# Antibody Fv substitutions at the HARP domain of rat SMARCAL1

A loop phenylalanine, contacted by both antibody chains, marked the site on the target, the HARP domain of rat SWI/SNF-related matrix-associated actin-dependent regulator of chromatin subfamily A-like protein 1 (SMARCAL1). Nothing was measured; all structures and effects came from computational prediction.

Target sequence: KASCLRGMCLRTGDRFRVKIGYNKELIEVFKSLPSRRYDSFTKTWDFSMSDYRALMKAVERLSTVSLQPLE

Starting Fv: VH: QVQLVQSGAEVKKPGSSVKVSCKASGGTLYSYIVHWVRQAPGQGLEWMGEINREQDYDDYNQRFKGRVTITADESTSTAYMELSSLRSEDTAVYYCARVSYLPRDELQLIWGQGTLVTVSS VL: DIVMTQTPLSLSVTPGQPASISCRSSQSLLGPDDEYLLHWYLQKPGQSPQLLIYEASNRFSGVPDRFSGSGSGTDFTLKISRVEAEDVGVYYCMQMVEIPYTFGQGTKLEIK

Here is the predicted structure of the unmutated complex.
């Protein structure tokens, strides 16, 4: 199996953020989710927990990306 | 509240190096990036580079061509900027700025007080 | 590198009067989530820079509502509806679309 870009999700109250390097397909997944926010100063994306399952499911379809799920 | 306290002013000779520290104190942080920005006397602001400890990268303004090294020590909450092969044009106030993201808080942006580095023969 | 051009480079304003500062970039500042990655800072005399406006139009925490930002694409404006003595300093626009991040030359605001 080829190596892939790895990242993780971190929960902050009723939202979570994704810590991962740059990937164009992944950014398109982020932009497809209604609760998305991008913070240009920290270069981070965060989402409402209501989008968590949809995000994880969409990322599973990306062969070059792996996100460690929330605990 | 987080505060950034930078090391004191320095006078250096051309050709030498300087290492400026930027220590964070207080507060709770979830994610942060440290930027370094300098300002020559009477001049504008110039971005030098950044370090992101959580994603393990650093980026530099290529204008400095590898003379700048930005590091961080998580155990002491201190970031460092080292500028080598100093020239008189490097005389400036050097600032660190820390950006972080907290639950329920929007952007958190804190600047250090600045460190004057004077390069003279 | 993205070049940021501010006009004017100097302003002298009577207290209570409005001020307007323009910032033009050499290319679009549209970011990954279709926001404009253009930020405005104020550096008061003898102080570190402080953020006023982020992403073109959002006031940073604690910034008075007399400050406002607008613009899109390559053309951005900072407005102060009624200048006060504490507003003296140098204003910088900054892009964070691509490294190296770059600042405008600064606009010095003075009270006359």
């Amino acid at each position: 199996k080829a190596s892939c870009l790895r990242g993780m999700c971190l929960r902050t109250g009723d939202r979570f953020r994704v810590k991962i390097g740059y990937n164009k397909e992944l950014i398109e997944v982020f932009k497809s989710l209604p609760s998305r926010r991008y913070d240009s100063f920290t270069k981070t994306w965060d989402f409402s927990m209501s989008d968590y399952r949809a995000l994880m499911k969409a990322v599973e379809r990306l062969s070059t990306v792996s996100l460690q799920p929330l605990e | 509240q987080v505060q950034l306290v930078q090391s004191g002013a320095e006078v250096k000779k051309p050709g030498s190096s300087v290492k400026v520290s930027c220590k964070a104190s207080g507060g709770t942080l979830y994610s942060y990036i440290v930027h370094w920005v300098r300002q020559a006397p009477g001049q504008g602001l110039e971005w030098m580079g950044e370090i992101n400890r959580e994603q393990d990268y650093d980026d530099y303004n290529q204008r400095f061509k590898g003379r700048v090294t930005i590091t961080a020590d998580e155990s002491t909450s201190t970031a460092y900027m080292e500028l080598s092969s100093l020239r008189s044009e490097d005389t400036a106030v050097y600032y660190c700025a820390r950006v972080s993201y907290l639950p329920r808080d929007e952007l958190q942006l804190i600047w250090g007080q600045g460190t004057l580095v004077t390069v003279s023969s | 590198d993205i070049v940021m051009t501010q006009t004017p480079l100097s302003l002298s304003v009577t207290p209570g009067q409005p001020a307007s500062i323009s910032c033009r970039s050499s290319q679009s500042l549209l970011g990954p989530d279709d926001e404009y990655l253009l930020h405005w800072y104020l550096q008061k005399p003898g102080q570190s820079p402080q953020l006023l406006i982020y992403e073109a139009s959002n006031r940073f925490s604690g910034v008075p509502d007399r400050f406002s930002g607008s613009g899109s694409g390559t053309d951005f404006t900072l407005k102060i509806s009624r200048v006060e003595a504490e507003d003296v300093g140098v204003y910088y626009c900054m892009q964070m679309v691509e490294i190296p991040y770059t600042f405008g030359q600064g606009t010095k605001l003075e009270i006359k």

Numbering is sequential within each chain. Initially, target Phe41 lay against heavy-chain Val99 and Leu107 and light-chain His39, Leu51, Tyr54 and Met96. Each mutant was built from and compared with the template, the best design up to that point.

## Heavy-chain S31T

Ser31 in CDR-H1 only grazed target Arg17. Threonine was predicted to be neutral and was not adopted. It made no lasting contact, so its extra methyl group apparently added nothing.

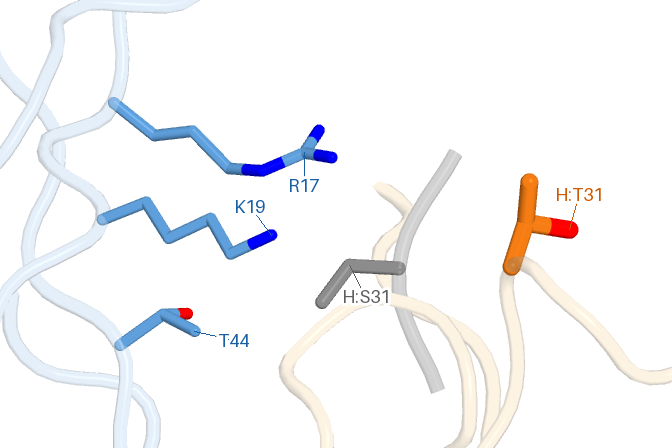
Heavy-chain S31T near target Arg17, Lys19 and Thr44, with the old side chain gray, the new one orange and target residues blue. Dashes in these pictures mark polar contacts in a single prediction; only those that persist from model to model count as bonds in the text.

## Heavy-chain R104N

Arg104 in CDR-H3 had no stable partner on the target. The substitution was computed to make little difference, and the template stood. Asparagine was equally unengaged, although contacts elsewhere rearranged.

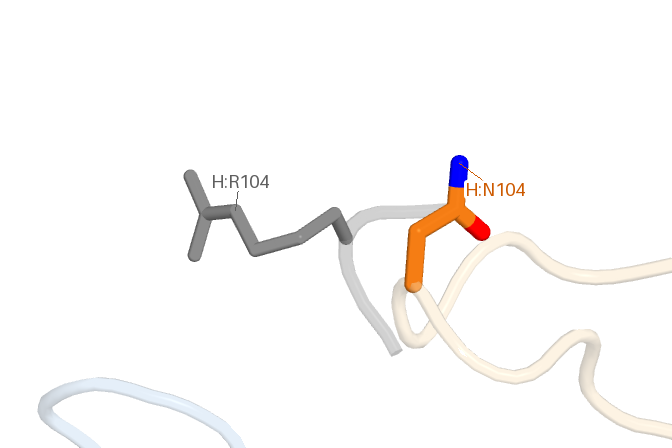
Heavy-chain R104N, with the old binder overlaid on the new pose.

## Light-chain L37Y

Leu37 in CDR-L1 rested against target Ser40. Tyrosine was predicted to impair binding and was dropped. The mutant could not be placed reliably on the target, so crowding by the larger ring remained a conjecture.

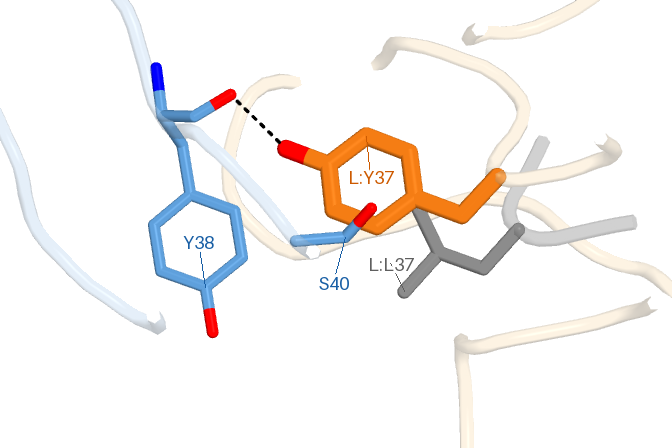
Light-chain L37Y near target Tyr38 and Ser40.

## Light-chain D33E

Asp33 in CDR-L1 formed a salt bridge with target Arg36 and touched target Tyr38 and Trp45. The mutant was expected to be a stronger binder and became the template. Glutamate kept the bridge and the Trp45 contact; its extra methylene may have let the charges meet more comfortably.

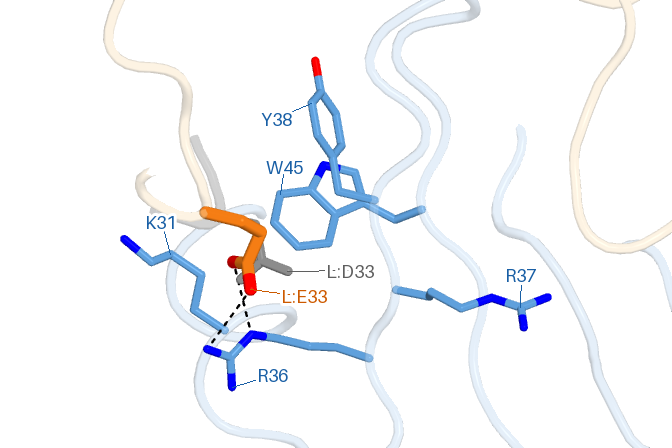
Light-chain D33E near target Arg36, Tyr38 and Trp45.

## Heavy-chain Q55M and Y57D

In CDR-H2, Gln55 lay against target Lys19, while Tyr57 had no consistent contact. The pair was computed to be highly favorable and was carried forward. Met55 touched target Met8 and Lys19, Asp57 formed a salt bridge with that lysine, and heavy-chain Leu102 settled against target Arg37, Tyr38 and Asp39. Nonpolar packing or charge pairing could have explained the gain; this mutant did not separate them.

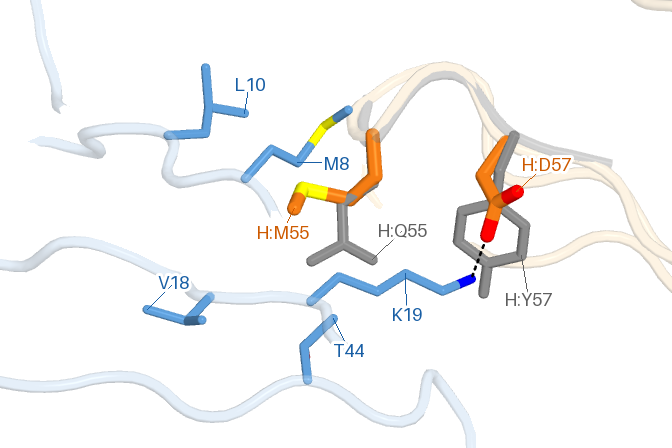
Heavy-chain Q55M and Y57D near target Met8 and Lys19, with the old binder overlaid on the new pose.

## Heavy-chain V99Y and Y101N

In CDR-H3, Val99 touched target Phe41, and Tyr101 met target Asp39 through packing and a backbone hydrogen bond. Together the substitutions were predicted to be strongly deleterious, and neither was kept. Tyr99 contacted target Phe41 and Thr42 and hydrogen-bonded to the Phe41 backbone, but Asn101 disengaged. The pose shifted, and heavy-chain Leu102 lost contacts along target residues 37–39. Either added bulk or the lost ring may have been responsible.

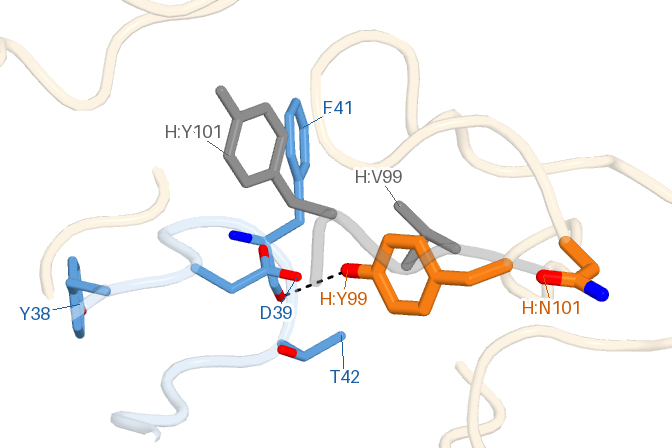
Heavy-chain V99Y and Y101N near target Asp39, Phe41 and Thr42.

## Heavy-chain N52L

Asn52 in CDR-H2 made glancing contact with target Thr42. Leucine was predicted to improve binding slightly and entered the template. It only brushed target Lys19, Thr42 and Thr44, but heavy-chain Met55 now reached target Val18, suggesting an indirect benefit.

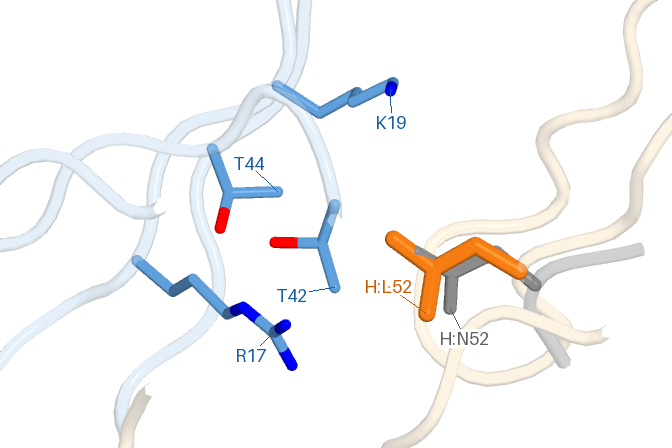
Heavy-chain N52L near target Lys19, Thr42 and Thr44.

## Heavy-chain I33A

Ile33 in CDR-H1 sat against target Thr42. Alanine, computed to be slightly favorable, was retained. It kept that contact, and the otherwise similar interface offered no clear explanation.

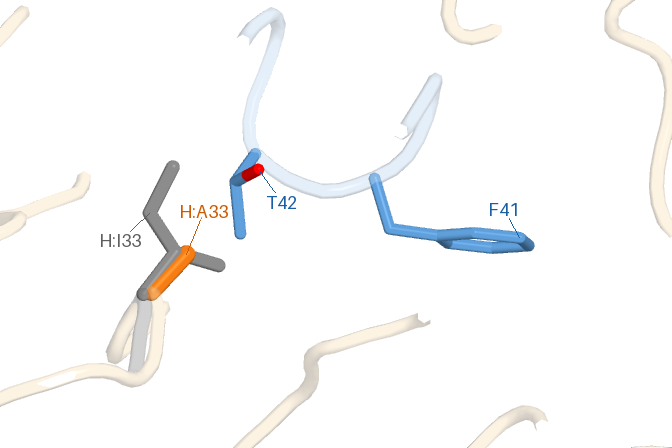
Heavy-chain I33A near target Phe41 and Thr42.

## Heavy-chain E54Y and light-chain M96V

Heavy-chain Glu54 in CDR-H2 touched target Leu10 and formed a salt bridge with target Arg17. Light-chain Met96 in CDR-L3 touched target Phe41 and made a backbone hydrogen bond to target Lys43. The mutant was expected to be a weaker binder and was set aside. Tyrosine contacted both of glutamate's partners but replaced the salt bridge with a hydrogen bond; valine kept the backbone bond but missed Phe41. Either loss could have mattered.

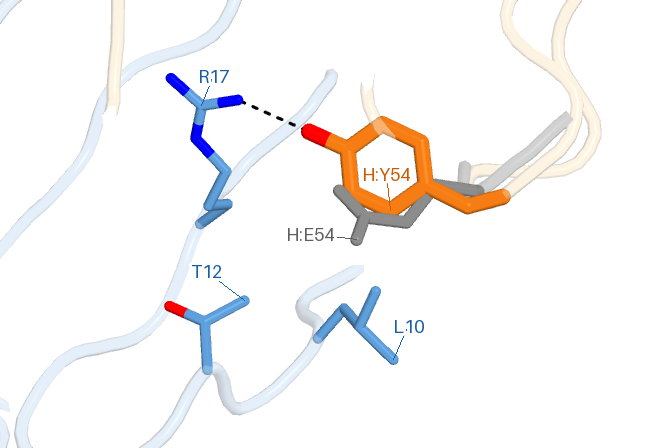
Heavy-chain E54Y near target Leu10, Thr12 and Arg17.

## Heavy-chain L102N

Leu102 in CDR-H3 lay along target Arg37, Tyr38 and Asp39, with a backbone hydrogen bond to the last. The substitution was predicted to be neutral, so leucine stayed. Asparagine hydrogen-bonded to target Arg37 and Asp46, perhaps offsetting the contacts it gave up.

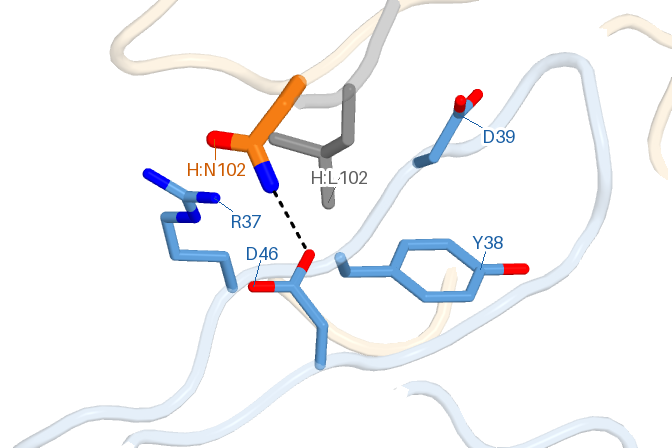
Heavy-chain L102N near target Arg37, Tyr38, Asp39 and Asp46.

## Heavy-chain A33Q

Ala33 in CDR-H1 contacted target Thr42. Glutamine was computed to be unfavorable and was discarded. It added a hydrogen bond to the target Phe41 backbone, but heavy-chain Tyr101 lost its backbone bond to target Asp39. Since alanine outranked both isoleucine and glutamine, this position probably suited a small side chain.

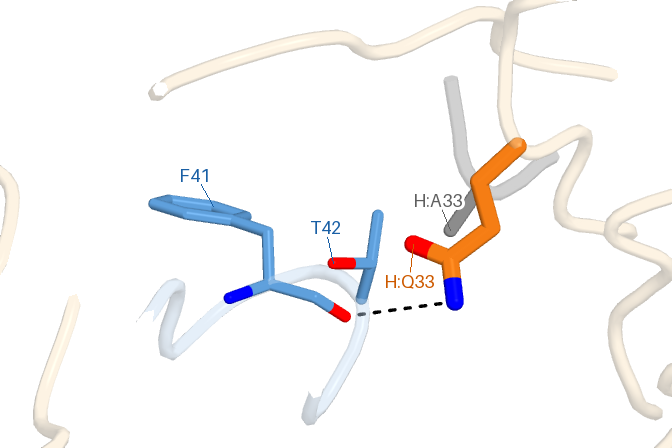
Heavy-chain A33Q near target Phe41 and Thr42.

## Light-chain Y101E

Tyr101 in CDR-L3 leaned on target Lys43. Glutamate was predicted to impair binding severely, and tyrosine remained. Both the new residue and heavy-chain Glu50 formed salt bridges with that lysine, yet contacts with target Leu10, Lys31 and Tyr38 were lost. The bridges may not have repaid the cost of removing the ring and burying neighboring acids.

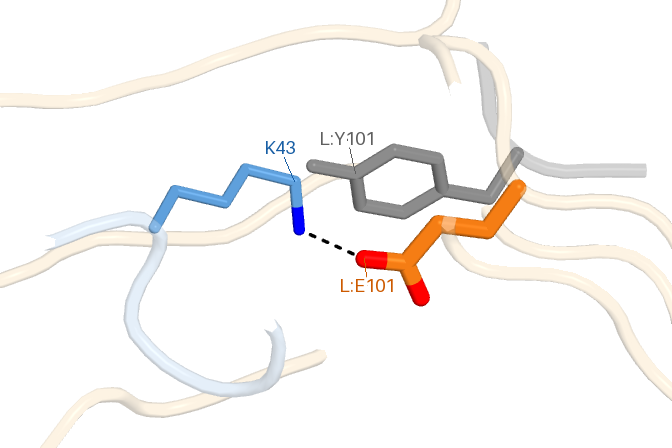
Light-chain Y101E near target Lys43.

## Light-chain Y54F

Framework residue Tyr54 bordered target Phe41. The computed effect was negligible, leaving the template unchanged. Phenylalanine preserved the contact, suggesting that the hydroxyl was dispensable.

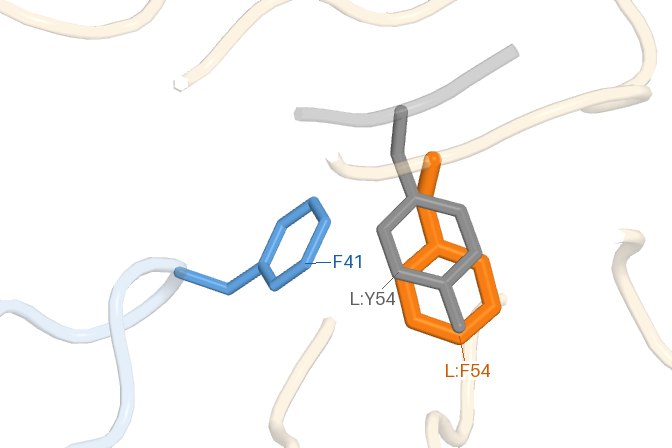
Light-chain Y54F near target Phe41.

## Heavy-chain D57Y

Asp57 in CDR-H2 lay against target Lys19 in a salt bridge. Restoring tyrosine was predicted to be slightly beneficial, and this mutant became the template. The ring packed against the lysine, so the charge pair appeared unnecessary. By inference, Q55M had supplied the earlier double mutant's gain.

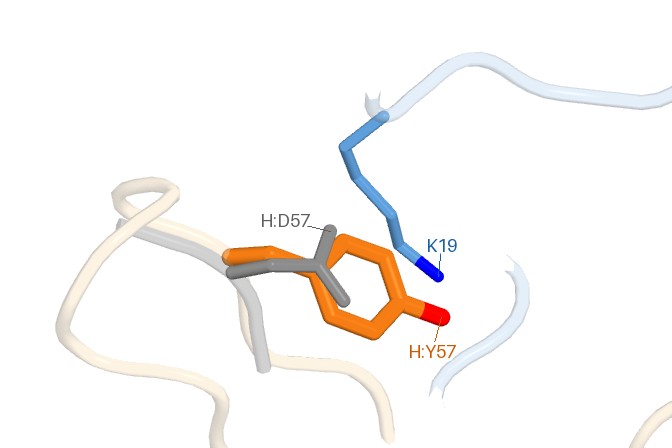
Heavy-chain D57Y near target Lys19.

## Light-chain M96V

Met96 in CDR-L3 met target Phe41 with its side chain and target Lys43 with its backbone. Alone, the substitution was predicted to be neutral and was not kept. Valine again retained only the backbone bond, while light-chain Val97 gained one to the same lysine, possibly compensating. This implicated heavy-chain E54Y in the earlier pair's decline, although the templates differed slightly.

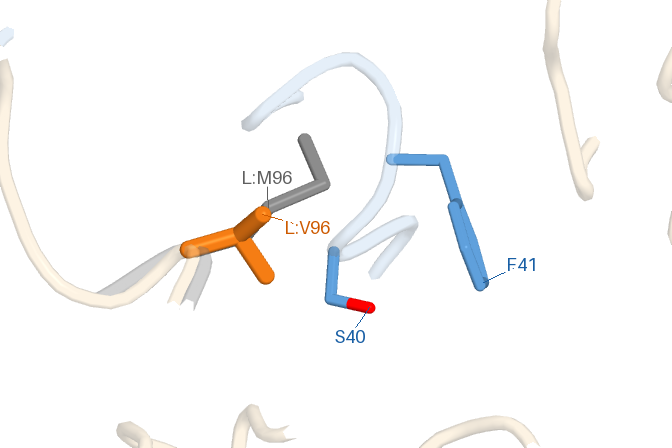
Light-chain M96V near target Ser40 and Phe41.

## Heavy-chain D56G and light-chain V97L

Heavy-chain Asp56 in CDR-H2 skimmed target Met8, and light-chain Val97 in CDR-L3 scarcely reached target Lys43. The mutant was expected to bind about as well as the template, which stood. Glycine held no contact, while the leucine backbone hydrogen-bonded to Lys43. Both side chains seemed peripheral, though opposing effects could have canceled.

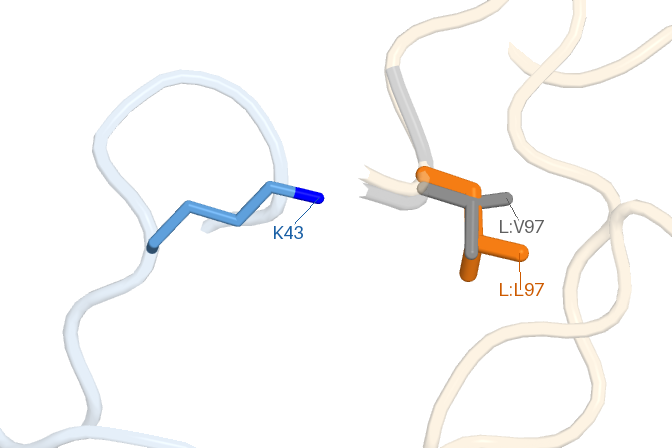
Light-chain V97L near target Lys43.

## Heavy-chain M55W

Met55 in CDR-H2 covered target strand residues Met8, Leu10, Arg17, Val18 and Lys19. Tryptophan was computed to be neither favorable nor unfavorable, so methionine stayed. The ring also reached target Cys9 and Thr44, but heavy-chain Ser31, Ala33 and Tyr101 lost contacts. The patch apparently accepted either large nonpolar residue.

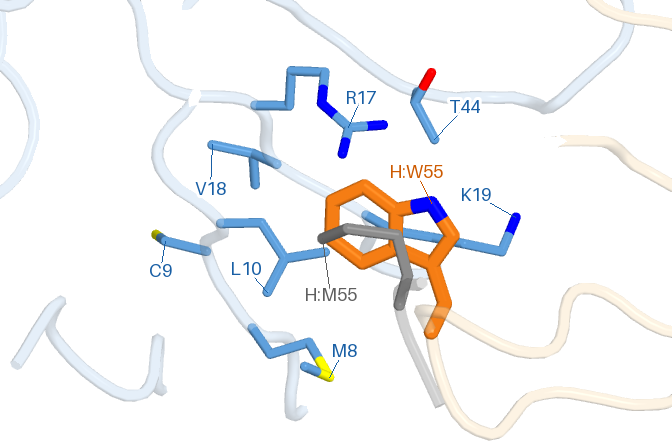
Heavy-chain M55W near target Met8, Cys9, Leu10, Arg17, Val18, Lys19 and Thr44.

## The design with heavy-chain I33A, N52L and Q55M and light-chain D33E

The highest-ranked design carried these four substitutions. Its interface was modeled confidently, and it was expected to be a far stronger binder than the starting Fv.

Final Fv: VH: QVQLVQSGAEVKKPGSSVKVSCKASGGTLYSYAVHWVRQAPGQGLEWMGEILREMDYDDYNQRFKGRVTITADESTSTAYMELSSLRSEDTAVYYCARVSYLPRDELQLIWGQGTLVTVSS VL: DIVMTQTPLSLSVTPGQPASISCRSSQSLLGPEDEYLLHWYLQKPGQSPQLLIYEASNRFSGVPDRFSGSGSGTDFTLKISRVEAEDVGVYYCMQMVEIPYTFGQGTKLEIK

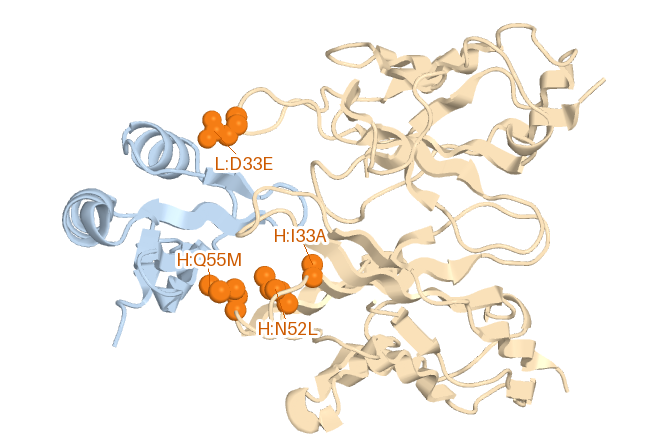
The final complex, with the target pale blue, the binder pale orange and side chains differing from the start as orange spheres.

The predictions favored a nonpolar and aromatic enclosure for target Phe41, provided by heavy-chain Val99 and Leu107 and light-chain His39, Tyr54 and Met96; the last two tolerated phenylalanine and valine, respectively. They also favored a large nonpolar residue at heavy-chain 55 over the target strands, and glutamate at light-chain 33 beside target Arg36. Weaker preferences were for heavy-chain Ala33 and Leu52 near target Thr42, and heavy-chain Tyr57 against target Lys19. Heavy-chain residues 101–103 supplied backbone hydrogen bonds to target Arg37 and Asp39, and an acid at heavy-chain 54 probably suited target Arg17.

The predictions disfavored tyrosine at light-chain 37, glutamine at heavy-chain 33, heavy-chain V99Y combined with Y101N, and glutamate in place of light-chain Tyr101. A new salt bridge or hydrogen bond was no assurance of better predicted binding, particularly when contacts elsewhere were lost.